# Nanobody design against the CarD-like/TRCF RNAP-interacting domain-containing protein from Chloroflexota

Target sequence: MTESQSYSVGDWIVHSQYGIGQLKGVDVKGISGEEINYYRVQTADSTFWVPFDQMDGDKLRPVSTTEEIQLAIDALQKPPQEMSSNFKIRQIRIKEALVGNTPQASAGIIRDLRALQRKKGILNQSERDALRIIKQRLVDEWAIVSDVNTNEVMLKVESLLESH

Starting nanobody, numbered sequentially along the chain: QVQLQESGGGLVQAGDSLRLSCAASGRTFSKYDMGWFRQAPGKEREFVAGISSTGYIPHYADFVKGRFTISRDNVKNTVYLQMNSLKPEDTAVYYCAALEEGLPIVLRSAYAYWGQGTQVTVSS

All structures and binding outcomes described here were computed, and none was measured.

## CDR3 and the target helices

The first mutant combined P104H and L107R in the binder's CDR3, and the pair pushed predicted binding sharply downward. P104 had rested against target L98 and R137, and L107 against target L98, D129 and I133. The mutant could not be placed reliably on the target, so its contacts were unknown. Two polar side chains may have suited this partly hydrophobic surface poorly. The starting design remained the parent, the best design so far and the base for the next mutant.

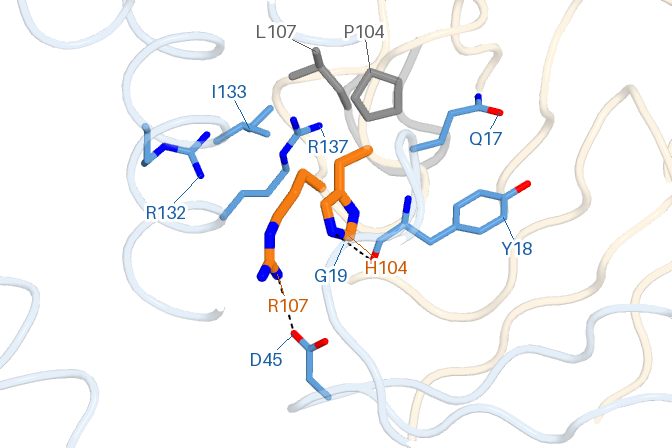
P104H and L107R near target Q17, Y18, I133 and R137, with old side chains in gray, new ones in orange and target residues in blue. In every panel, a dashed line is a polar contact in that particular model; some don't hold up in repeat predictions, and the text doesn't count them.

## CDR2 near target Y38

With Y56V in CDR2, modelled binding went up by a large margin. The tyrosine had lain against target I31 and Y38. The valine touched target P51 instead and formed a backbone hydrogen bond to Y38, while binder D62 gained a hydrogen bond to target T47. The smaller side chain probably let CDR2 settle better along the target's strands. This mutant became the parent.

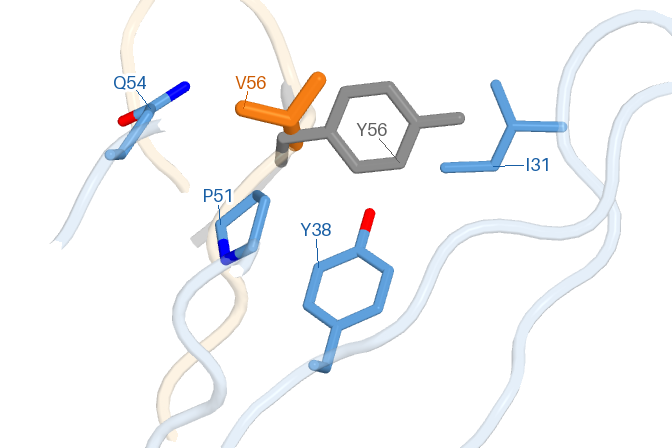
Y56V with target I31, Y38, P51 and Q54.

## CDR2 and CDR3 around target Q17 and Y18

The CDR3 mutant carrying E101G and R108P showed essentially unchanged predicted binding. E101 had only grazed target K95 and V99, and the glycine only grazed target Q17. Neither arginine nor proline at 108 kept up any contact with the target, so there seemed to be little to lose at either position. The parent was kept.

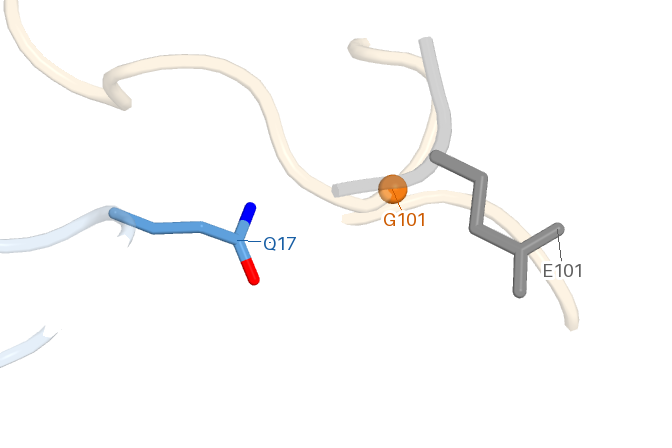
E101G beside target Q17.

For the mutant with I57M in CDR2 and L107R in CDR3, computed affinity held roughly steady. Methionine kept the isoleucine's contacts with target Y18 and P51 and also reached V50. L107 had only brushed the helices in this parent, whereas the arginine lay against target R132, bringing two positive charges together. Binder H59 shifted its packing from target S46 to T47, and binder P104 from target L98 to I133. Better packing and charge repulsion may have cancelled, or both may have been minor. Neither substitution was adopted here.

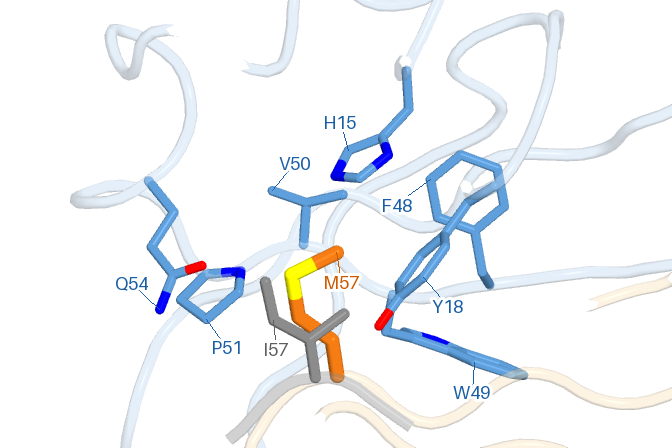
I57M with target Y18, V50 and P51.

Together, L103E and L107H in CDR3 drove expected binding steeply downward. L103 had leaned on target K95 and L98. Glutamate kept the backbone hydrogen bond to target Q17 but exchanged that packing for a salt bridge to K95, and histidine at 107 made no lasting contact. Binder P104 also lost target L98, although H59 gained target T47. An exposed salt bridge was probably a poor trade for hydrophobic cover over L98, and the parent stayed.

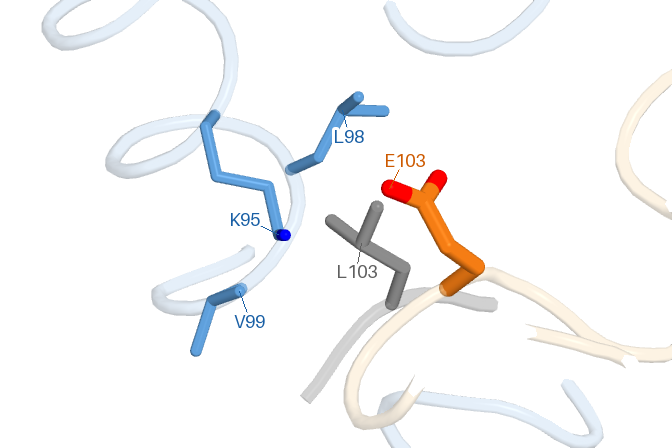
L103E with target K95, L98 and V99.

With H59I in CDR2 and L103M in CDR3, predicted binding went up. Isoleucine gave up the histidine's hydrogen bond to target S46 but still sat against Y18, S46 and F48, a largely aromatic patch that may prefer a nonpolar partner. Methionine preserved the leucine's contacts with target Q17, K95 and L98, and binder I57 gained a backbone hydrogen bond to target Y18. The two effects could not be separated, and both substitutions entered the parent.

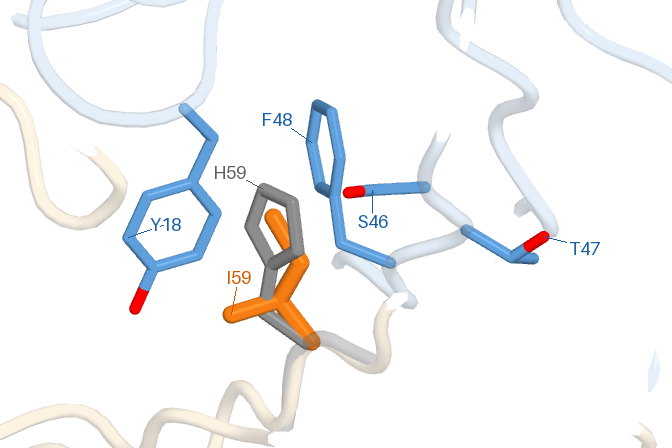
H59I with target Y18, S46, T47 and F48.

The mutant pairing I57M in CDR2 with I105F in CDR3 showed better modelled binding. Methionine again added target V50 to its contacts with Y18 and P51. Phenylalanine retained the main-chain hydrogen bond with target Q17 and packed against Q17 as well as Y18, while binder S109 came to touch target S126. The longer methionine and the broad ring plausibly filled more of the space around Y18. Both were carried forward in the new parent.

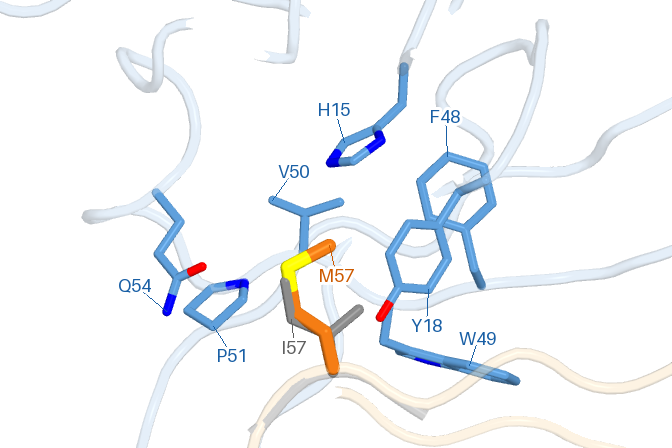
I57M among target Y18, F48, W49, V50 and P51.

For the CDR3 mutant with L99Y and G102V, predicted affinity declined sharply. L99 had made only glancing contact with target Q17, and G102 with target Q17, K59 and V99. The tyrosine found no stable partner, the valine pressed on target K95, and binder L107 lost target L98. These contacts did not readily explain so large a drop; added bulk or the loss of glycine's flexibility may have distorted the loop. Both substitutions were dropped.

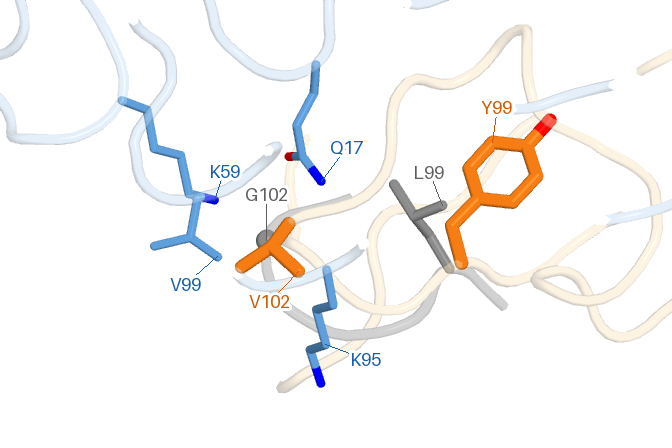
G102V and L99Y with target Q17, K59, K95 and V99.

Combining M57I in CDR2 with M103G in CDR3 pushed computed binding far downward. Isoleucine no longer reached target V50. Glycine kept the backbone hydrogen bond to target Q17 but had no side chain to lay on K95 and L98, and binder L107 also lost L98. Since both positions kept their backbone bonds, reduced packing or a looser CDR3 was the likelier cause. The parent was unchanged.

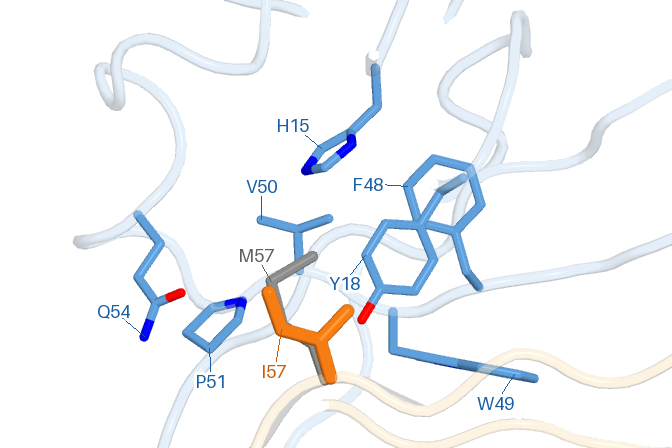
M57I with target Y18, V50 and P51.

With M57D in CDR2 and S109F in CDR3, expected binding fell a long way. Aspartate held on to target Y18 but lost V50 and P51. Phenylalanine spread from the serine's contact with target S126 onto I94, K95 and A130. Binder E100 also gained a salt bridge to target K95, and L107 reached target I133. The cost of a charge beside the hydrophobic strand residues may have outweighed these additions, though the phenylalanine could also have been unfavorable. Neither was retained.

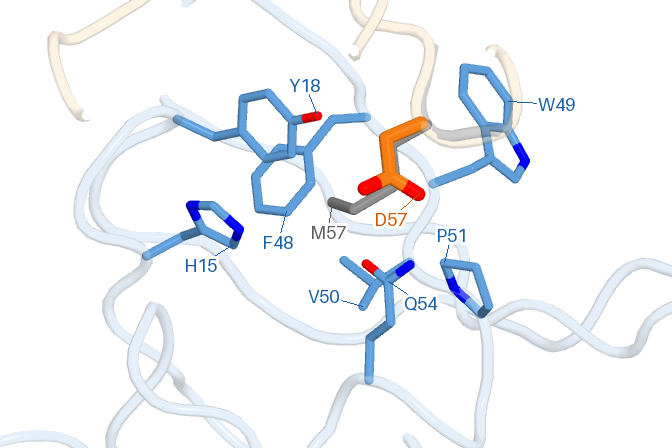
M57D with target H15, Y18, V50 and P51.

The CDR3 mutant with P104K and F105L showed much poorer predicted binding. The proline had sat on target L98, whereas the lysine lay against target Q17. Leucine at 105 kept the same partners as phenylalanine, and binder M57 gained target F48. However, binder M103 lost target K95, and L107 lost target L98 and D129. The rigid proline may have been holding CDR3 against the helices. The parent was kept.

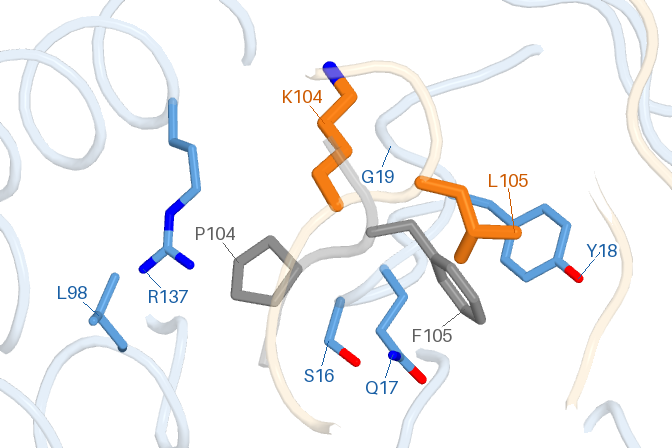
P104K and F105L with target Q17, Y18, L98 and R137.

For the mutant with M57I and F105L, modelled affinity declined. Both new residues kept their predecessors' target partners, this time including V50, and the only contact lost was between binder L107 and target L98. The contacts therefore explained little, though a less snug fit was possible. The drop was milder than when F105L accompanied P104K, suggesting that the lysine had contributed there. This pair was also set aside.

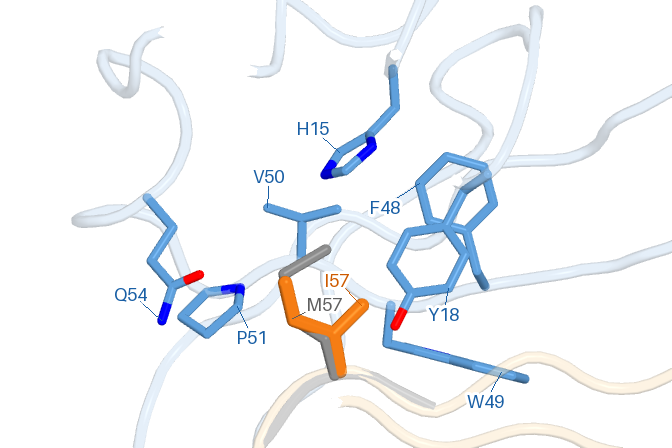
M57I beside target Y18, F48, V50 and P51.

## CDR1, CDR2 and the target strands

Restoring two starting CDR2 residues, through M57I and I59H, sent predicted binding sharply downward. Position 57 lost target V50 and its backbone hydrogen bond to target Y18. Histidine kept the packing on target Y18, S46 and F48 and regained its hydrogen bond to S46, which apparently did not compensate. The parent retained M57 and I59.

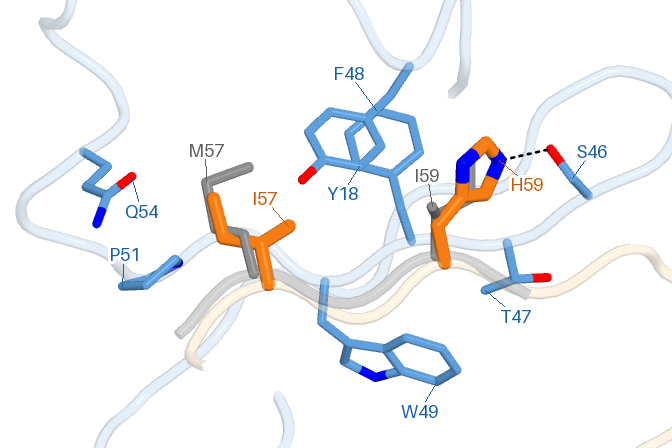
M57I and I59H with target Y18, S46, F48 and P51.

With D33E in CDR1 and M57R in CDR2, computed binding went far down. Glutamate preserved the aspartate's hydrogen bond to target Q17. Arginine added hydrogen bonds to target H15 and Q54, but it stopped packing on Y18 and V50 and brought its charge close to K59. Binder V56 also lost target P51. Repulsion and lost hydrophobic contact probably outweighed the new bonds, and the parent stayed.

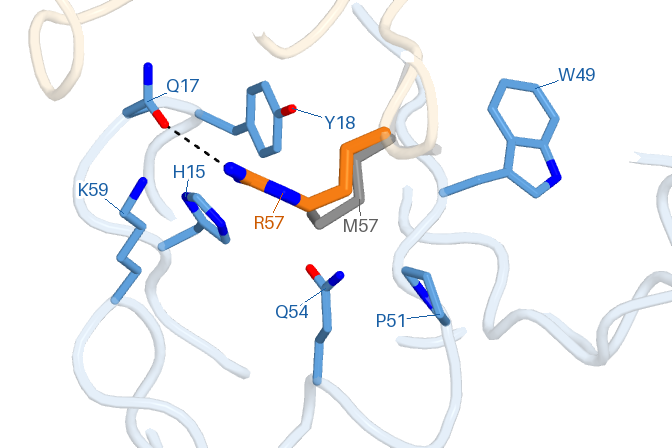
M57R with target H15, Y18, P51, Q54 and K59.

The CDR2 mutant carrying M57T and I59H showed far weaker predicted binding. Threonine touched target Y18 and F48 and bonded to the W49 backbone, leaving V50 and P51, while histidine only skimmed target S46. The binder shifted: V56 left target Y38 and P51 for I31, P58 lost its main-chain bond with target W49, and framework E44 met target Q125 and R128. Two more polar side chains may have been unable to keep CDR2 aligned with the strand. The mutant was discarded.

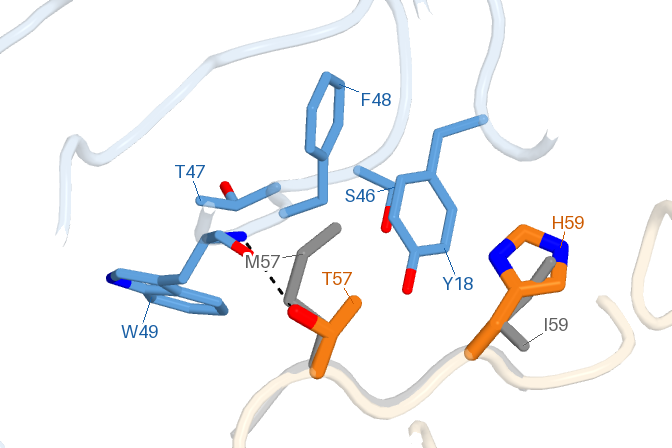
M57T and I59H with target Y18, S46, F48 and W49, the old binder overlaid on the new pose.

## The CDR2 margin near target Y18 and I31

For the S52N mutant in CDR2, expected affinity held about steady. Serine and asparagine alike made only faint contact with target Y18, consistent with a peripheral position. The parent kept its serine.

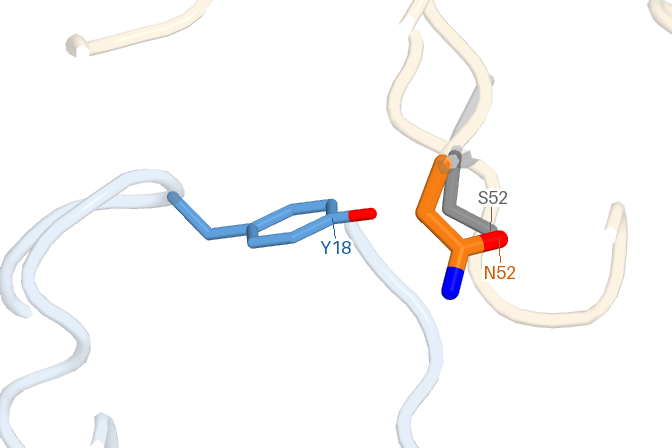
S52N beside target Y18.

Basically, I51F in CDR2 moved predicted binding nowhere. The isoleucine had no persistent contact with the target, whereas the phenylalanine reached target I31, as did binder P58. Extra contact at this edge apparently added little, and the substitution was not carried forward.

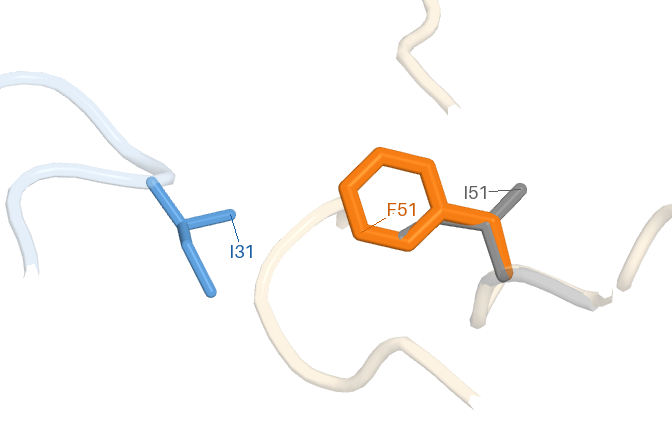
I51F beside target I31.

## The whole interface

The best design carried Y56V, I57M, H59I, L103M and I105F. It was predicted to bind far better than the starting nanobody, and its interface was modelled with confidence.

Final sequence: QVQLQESGGGLVQAGDSLRLSCAASGRTFSKYDMGWFRQAPGKEREFVAGISSTGVMPIYADFVKGRFTISRDNVKNTVYLQMNSLKPEDTAVYYCAALEEGMPFVLRSAYAYWGQGTQVTVSS

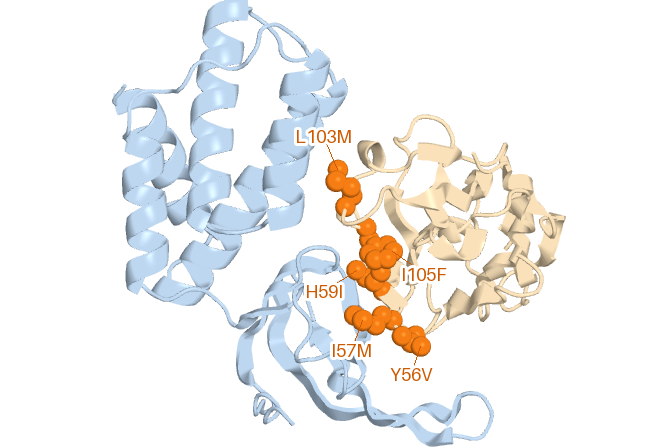
The whole final complex, with the target in pale blue, the binder in pale orange and side chains that differ from the start as orange spheres.

Along the target's strands, the predictions favored backbone pairing supported by hydrophobic side chains. Binder P58, Y60 and D62 made main-chain bonds with target W49, T47 and D45, respectively. Beside them, the preferred residues were a compact valine at 56, a long nonpolar methionine at 57 over target Y18, V50 and P51, and an isoleucine at 59 against target Y18 and F48. Of the retained substitutions, only Y56V was tested alone.

At target Q17 and the helices, the predictions favored methionine at 103 and proline at 104 over target L98, assisted by L107, with an aromatic ring at 105 against target Q17 and Y18. Binder D33 and the backbones of 103 and 105 supplied hydrogen bonds to Q17.

Judged from paired substitutions, the changes to avoid were charged or polar residues at binder 57, histidine at 59, glutamate or glycine at 103, replacement of P104, and added bulk at 99 and 102. New salt bridges and side-chain hydrogen bonds did not rescue predicted binding in mutants that gave up the central hydrophobic packing.